Target, bacterial small ribosomal subunit protein uS10: MATKVPKKTKTSSKAKAAEEATAKLRIRVMAYESKILDLSVKQIIDTALRYDAKIQGPIPLPTEIKKYTVNRAAFVYKNAREQFEMRIHKRLIDILNPSAKVIEALTNMSLPSGVNIDVKMI

Starting binder, a nanobody of 118 residues: QVQLVEYGGGSVQAGGYLRLSCVASGSTSSIVIMGWYRQAPGKERELVASIFFEKYPKYADSVKGRFTISRDNAKNTVYLQMNSLKPEDTAVYYCAAKPGLGPGPDYWGQGTQVTVSS

Structure prediction before any mutation:
């Protein structure tokens, strides 16, 4: 006589997360001010660690420099030109095998204005 | 700029089912969360279900076990399978999308009516 105890299966989302044990949530944070960037990075990391997430980073990424040439009007002289540069500071944070609680916390957190975030699941 | 168009609304009797779909167009590669909200007359808009990329669904307590959200990023489409419908599910259902982190969606569809008669 062969008796099999039925296995209790958790939610399909938890089984799916177990099958993807190497899943990564990659967060790229960008801002024109490094102070705002570092504050936002700290908020993300603190939120993730509150829920026992494993984190790689923050890794500084190369600063993107955008240059603009603005011609001054005929107020002074015809050849008056000014060049401006804006620097985009970037950080990379990887959260390994994020739990549903981590995802919920990250989607509900408040970030300073002036921060651009790009999120990917790897 | 993301545009959202809902499909699949209509009228059904209690105990019935409907499947809503929402197609996103525009800058869709940046969309982190898609979901469904609903608003009944005289009530505030409430979350029904949302999904982080294709993997982490979240449901309102009132619909758990009856509704299933799924997302197909290749088609830029999110679906809401609504089973065991009740008259209290009657509302305008809005598709919503958010391209980043933080509270609340940034983009909304125009809504589709779902009516469940007793």

The site on the target combined a helix bearing Ile103 and Thr107 with strand residues including Leu25, Ile117, Val119 and Met121. The binder met this largely hydrophobic surface with its three variable loops, CDR1, CDR2 and CDR3. Residues are numbered sequentially along each chain, without an antibody numbering scheme.

All structures and binding effects here were computed, and only experiment could confirm them. Each trial was made on the baseline, the best design up to that point.

## Trial 1: Gly102Asp

The binder's Gly102, in CDR3, formed a backbone-to-backbone hydrogen bond with the target's Thr107. The Gly102Asp variant's predicted affinity sank far below the baseline, and no reliable bound structure emerged. Glycine permits close approach and unusual backbone angles, so a side chain here may have crowded the target or distorted the loop.

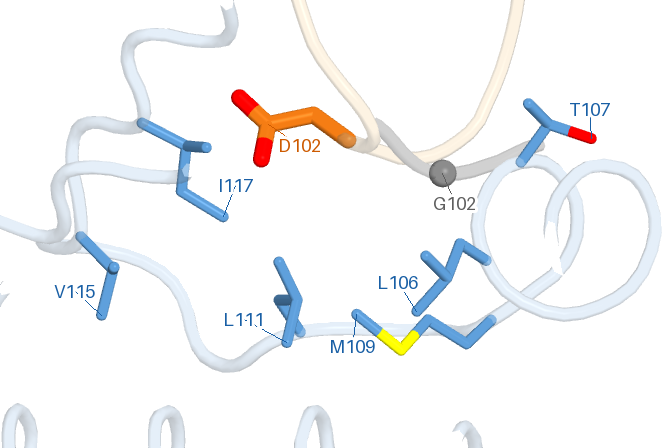
Gly102Asp laid onto the earlier pose near target Leu106, Thr107 and Met109, with the old side chain gray, the new one orange and target residues blue. Throughout, dashed lines are the polar contacts of just the one model drawn; the text counts only contacts that most of the models share.

## Trial 2: Tyr56Gly and Pro57Leu

In CDR2, Tyr56 hydrogen-bonded to the backbone of target Pro98 and lay against target Ala100, Ile103 and Met121, while Pro57 made no lasting contact. With Tyr56Gly and Pro57Leu, predicted binding moved steeply downward, and the binder could not be placed with confidence. Losing the ring was a plausible cause, although losing proline's rigidity could also have mattered.

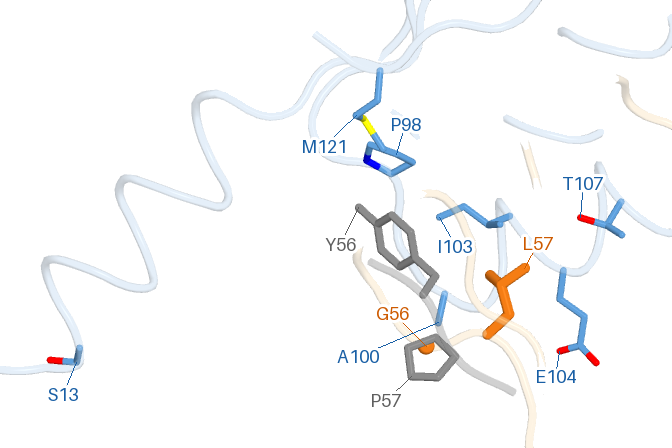
Tyr56Gly and Pro57Leu near target Pro98, Ala100, Ile103 and Met121.

## Trial 3: Tyr56Ala, Gly102Pro and Pro103Leu

These replacements altered the binder's Tyr56 and Gly102, both hydrogen-bonded to the target, and its Pro103, which grazed target residues Thr107 to Ser110. When all three were made, modelled binding fell sharply and the pose became uncertain. Alanine lacks tyrosine's reach and proline lacks a backbone NH, but the separate effects could not be distinguished.

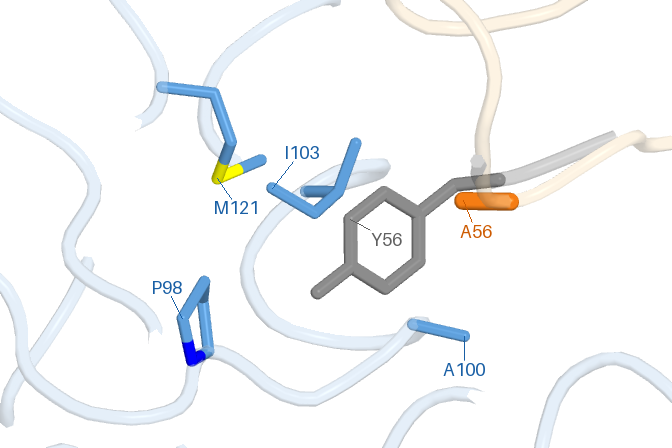
Tyr56Ala laid onto the earlier pose beside target Pro98, Ala100, Ile103 and Met121.

## Trial 4: Phe53Gly and Pro105Leu

Phe53 in CDR2 covered the target's Val119, Lys120 and Met121, whereas Pro105 in CDR3 had no stable contact. The double variant's computed affinity dropped far beneath the baseline, with no dependable pose. Stripping the ring from the target strand probably sacrificed hydrophobic packing, though a change in CDR3 shape could not be excluded.

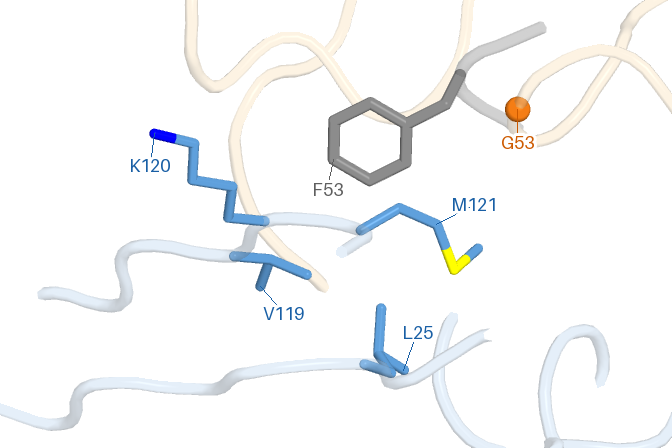
Phe53Gly beside target Leu25, Val119, Lys120 and Met121.

## Trial 5: Phe53Asn, Pro99Gln and Leu101Tyr

Besides Phe53 on the target strand, this trial altered two CDR3 residues: Pro99, which had no steady contact, and Leu101, which rested on target Ile117 and Val119. The predicted effect on binding was strongly negative, and no convincing complex formed in the model. Asn53 and Tyr101 both brought polar groups to hydrophobic contacts, so either might have been responsible.

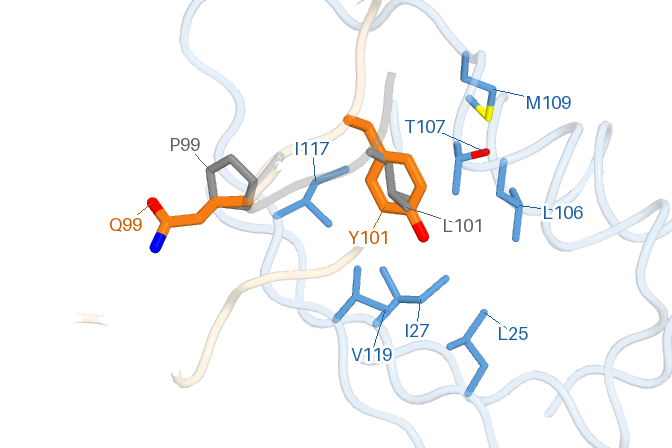
Leu101Tyr and Pro99Gln, with target Ile27, Leu106, Ile117 and Val119.

## Trial 6: Phe52Tyr

The binder's Phe52, in CDR2, sat among the target's Leu25, Ile103, Thr107 and Met121. When it became tyrosine, predicted binding went down sharply and no trustworthy pose remained. The only addition was a hydroxyl group, which suggested a snug, nonpolar pocket with no room or hydrogen-bonding partner for it.

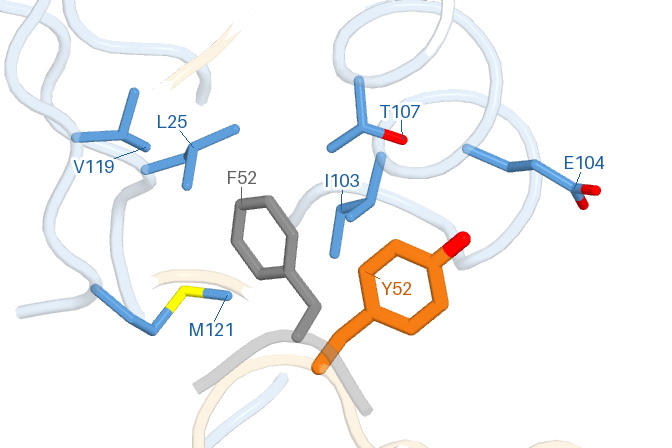
Phe52Tyr among target Leu25, Ile103, Thr107 and Met121.

## Trial 7: Pro99Ile

Pro99 in the binder's CDR3 made no persistent contact with the target. The Pro99Ile variant's predicted affinity rose above the baseline, and it became the new baseline. Ile99 made no steady contact either, so its contacts did not explain the gain. Removing proline's backbone constraint may have let the loop settle differently.

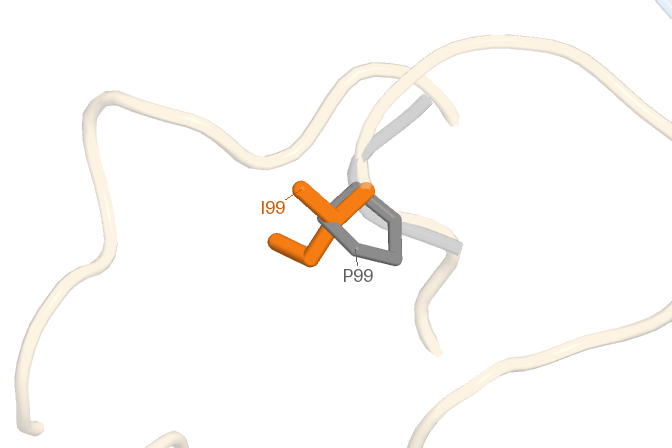
Pro99Ile, with no target residue close enough to be drawn.

## Trial 8: Leu101Phe

The binder's Leu101 now nestled against target Leu106, Ile117 and Val119. With Leu101Phe, computed binding moved downward, and leucine was retained. The ring kept those neighbours and also reached target Ile27 and Thr107. More contact evidently did not ensure a better fit, perhaps because a flat, rigid ring suited this hollow less well than a smaller, branched chain.

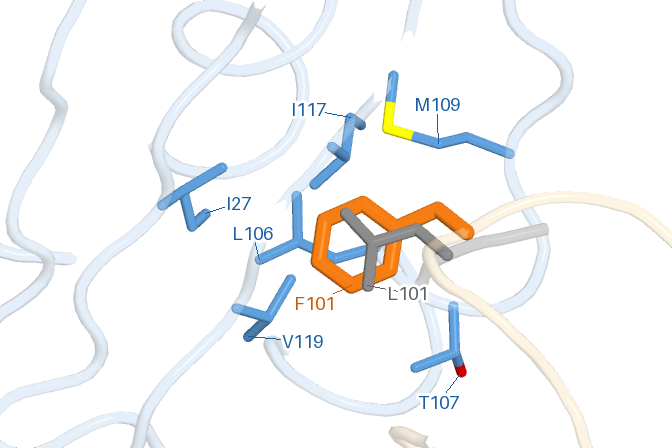
Leu101Phe among target Ile27, Leu106, Thr107, Ile117 and Val119.

## Trial 9: Lys55Tyr

Lys55 in CDR2 only brushed the target's Ala23. When it became tyrosine, predicted binding stayed about level, and the baseline stood. Tyr55 leaned on target Met121, but this contact, probably at the rim of the site, brought no clear benefit.

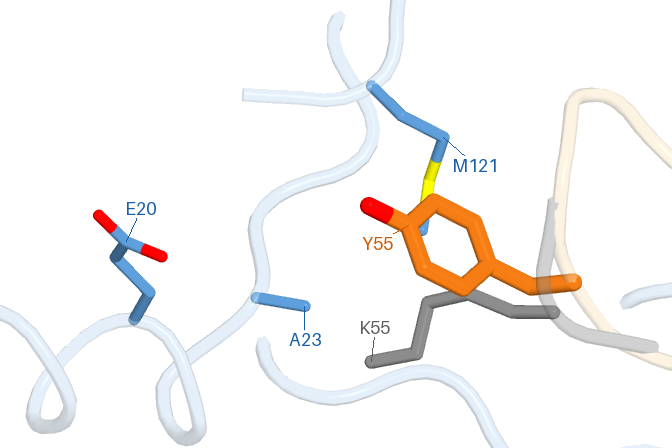
Lys55Tyr near target Glu20, Ala23 and Met121.

## Trial 10: Ser30Asn, Val32Ser and Lys55Tyr

In CDR1, Ser30 had no lasting contact and Val32 touched target Val119, while Lys55 in CDR2 still skimmed target Ala23. The triple variant's modelled affinity climbed above the baseline, and all three replacements were carried forward.

Asn30 hydrogen-bonded to the backbone of target Ile117 and Val119, and both bonded to and lay against target Asp118. Ser32 gave up the valine's contact, Tyr55 met target Met121, and the binder's Leu101 gained target Ile27. An amide can donate and accept hydrogen bonds, which suits an exposed strand edge. Since Lys55Tyr alone had been neutral, the CDR1 pair probably contributed, but neither member was tested alone.

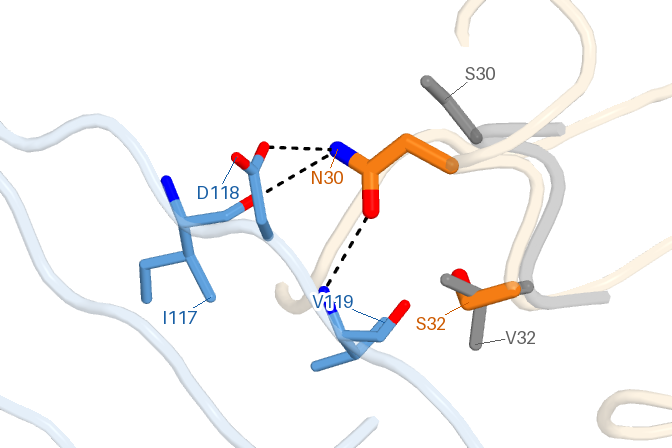
Ser30Asn and Val32Ser beside target Ile117, Asp118 and Val119.

## Trial 11: Tyr56Leu

The binder's Tyr56 still bonded to the backbone of target Pro98 and touched target Ala100 and Ile103. For Tyr56Leu, the predicted direction was steeply downward, and tyrosine stayed. Leucine kept only the Ile103 contact. Hydrophobicity alone thus seemed insufficient: like glycine and alanine before it, leucine offered neither the broad ring nor the hydroxyl.

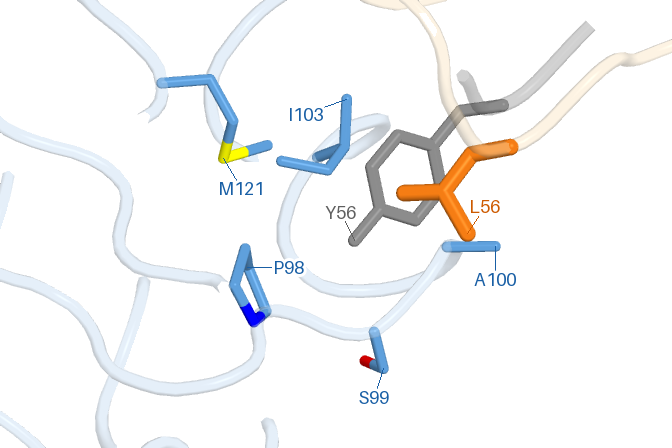
Tyr56Leu near target Pro98, Ala100 and Ile103.

## Trial 12: Ile33Val and Ile99Glu

Ile33 in CDR1 pressed against target Thr107, and Ile99 in CDR3 had no steady target contact. When Ile33Val and Ile99Glu were made together, computed binding went up, and both entered the baseline.

Val33 only grazed Thr107, and Glu99 made no stable contact. Elsewhere, the binder's Tyr56 gained packing with target Pro98, and its Pro103 with target Asn108. The loops may have seated more comfortably, but neither replacement could be credited individually.

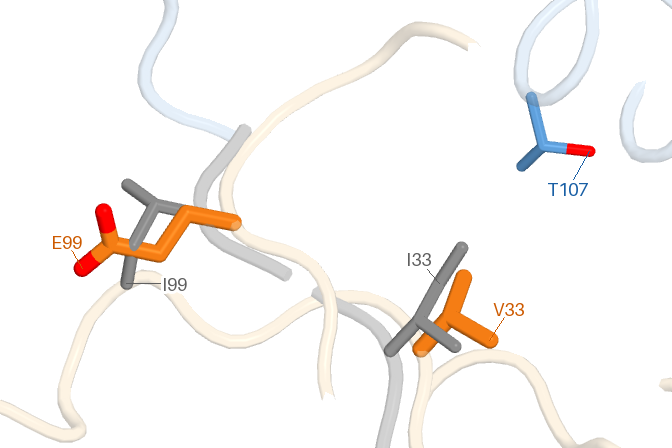
Ile33Val and Ile99Glu, with target Thr107.

## Trial 13: Asn30Arg and Gly100Val

The binder's Asn30 held its hydrogen bonds to target Ile117, Asp118 and Val119, while Gly100 in CDR3 lightly touched target Ile117 and Val119. The double variant's predicted affinity fell far below the baseline, and it was set aside.

Arg30 formed a salt bridge with target Asp118 and bonded to Asn116 and the Ile117 backbone, but lost the Val119 bond. Val100 settled on Ile117. The binder's Leu101 left target Ile27 and Ile117 and, along with Gly102, engaged target Thr107. The new charge pair apparently could not offset a disturbed strand contact and a shifted CDR3.

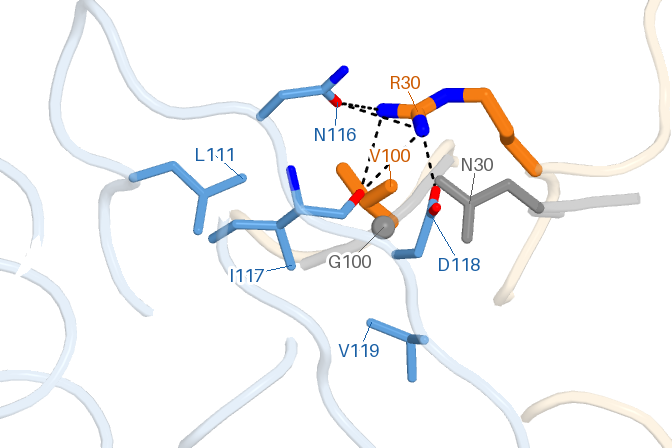
Asn30Arg and Gly100Val beside target Asn116, Ile117, Asp118 and Val119.

## Trial 14: Glu54Asp, Leu101Phe and Pro103Gln

The binder's Glu54, in CDR2, had no persistent contact, its Leu101 lay among target Ile27, Leu106, Ile117 and Val119, and its Pro103 touched target Asn108. With the three replacements, modelled binding moved sharply downward, and none was kept.

Asp54 remained without a partner, Gln103 preserved the Asn108 contact, and Phe101 added target Thr107. The binder's Gly102 gained a backbone bond to Thr107, but Asn30 lost its bond to target Asp118. That loss may have contributed, though it could not be traced to one replacement.

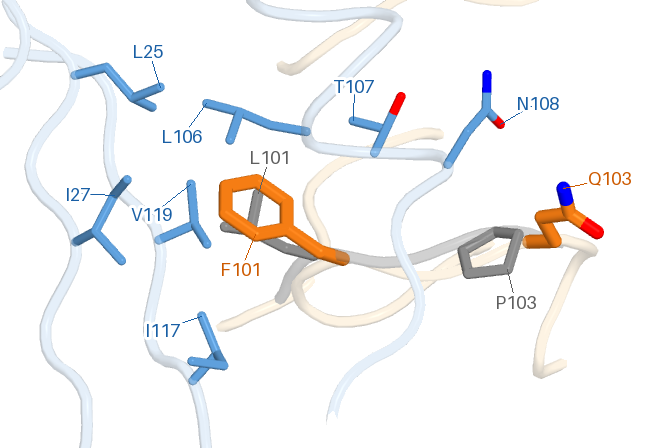
Leu101Phe and Pro103Gln near target Ile27, Leu106, Thr107, Asn108 and Val119.

## Trial 15: Leu101Phe

Here the binder's Leu101, among target Ile27, Leu106, Ile117 and Val119, was replaced alone. When it became phenylalanine, predicted binding went down, and the baseline held. The ring added target Thr107 and Met109, and the binder's Gly102 gained backbone bonds to both, while its Pro103 left target Asn108. The larger side chain seemed to reposition the loop. The decline was milder than in trial 14, suggesting that the other replacements there had added a cost.

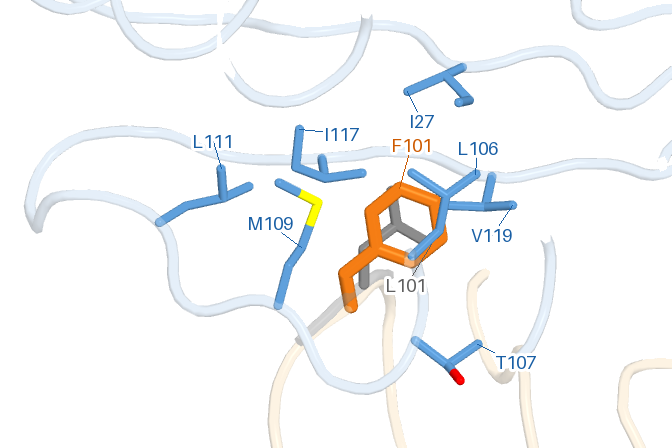
Leu101Phe among target Ile27, Leu106, Thr107, Met109, Ile117 and Val119.

## Trial 16: Phe53Lys, Glu54Trp and Gly102Leu

The binder's Phe53 covered target Val119 to Met121, Glu54 had no steady partner, and Gly102 now shared a backbone hydrogen bond with target Leu106. The triple variant's computed affinity sank far below the baseline, with no credible pose. Lys53 put a positive charge near target Lys120, Trp54 added bulk, and Leu102 filled a position that seemed to need glycine. Any of these could have been costly.

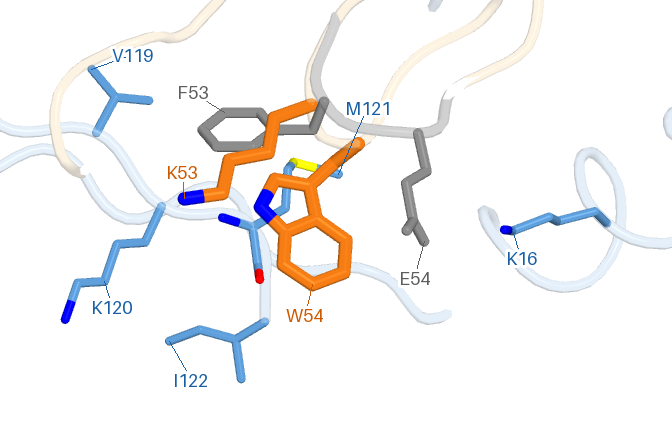
Glu54Trp and Phe53Lys laid onto the earlier pose near target Val119, Lys120 and Met121.

## Trial 17: Pro103Asn

The binder's Pro103 rested on target Asn108. For Pro103Asn, predicted binding showed no clear movement, and proline was retained. Asn103 kept that contact and added a backbone-to-backbone hydrogen bond with target Met109. The bond may have been offset by the loss of proline's rigidity.

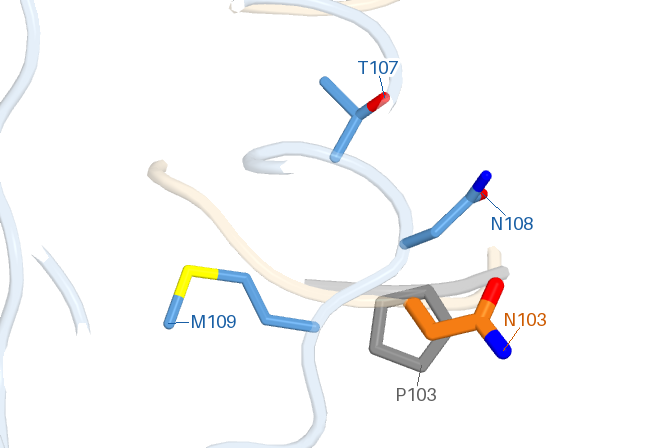
Pro103Asn beside target Thr107, Asn108 and Met109.

## The final design

The best design was the one from trial 12, carrying Ser30Asn, Val32Ser, Ile33Val, Lys55Tyr and Pro99Glu relative to the start. It was predicted to bind far better than the starting nanobody, with a confidently modelled interface.

Final sequence: QVQLVEYGGGSVQAGGYLRLSCVASGSTSNISVMGWYRQAPGKERELVASIFFEYYPKYADSVKGRFTISRDNAKNTVYLQMNSLKPEDTAVYYCAAKEGLGPGPDYWGQGTQVTVSS

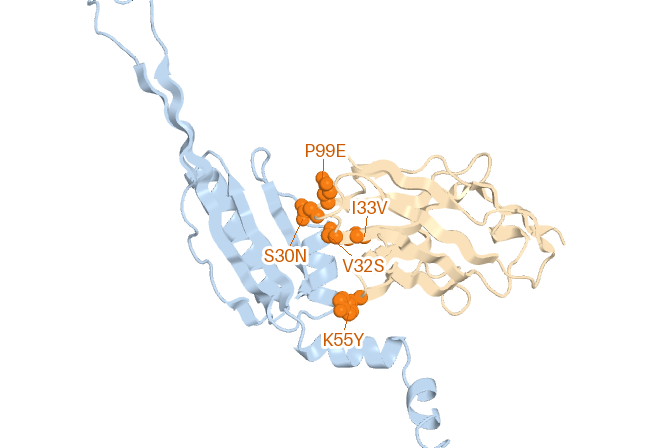
The whole final complex, with the target pale blue, the binder pale orange and side chains that differ from the start as orange spheres.

## What the target wanted from a binder

The predictions favored an aromatic core in the binder's CDR2. Phe52 lay among target Leu25, Ile103, Thr107 and Met121, Phe53 covered target Val119 to Met121, and Tyr56 combined helix packing with a bond to the target's Pro98 backbone. Nearby, the binder's Lys58 kept a salt bridge with target Glu104, although its value was never tested.

In CDR3, they favored leucine at 101 for the target's hydrophobic hollow, glycine at 102 for close backbone pairing, and isoleucine or glutamate over the original proline at 99. In CDR1, the best design used the short amide of Asn30 along target Ile117 to Val119, with smaller side chains at 32 and 33. Binder positions 55 and 103 tolerated the single replacements tried.

The predictions argued against a hydroxyl at binder position 52, loss of the tyrosine at 56, an aromatic ring at 101 and a side chain at 102. Losing Phe53 or placing arginine at 30 was also disfavored, though only in combinations. Extra contacts alone were a poor guide to predicted binding.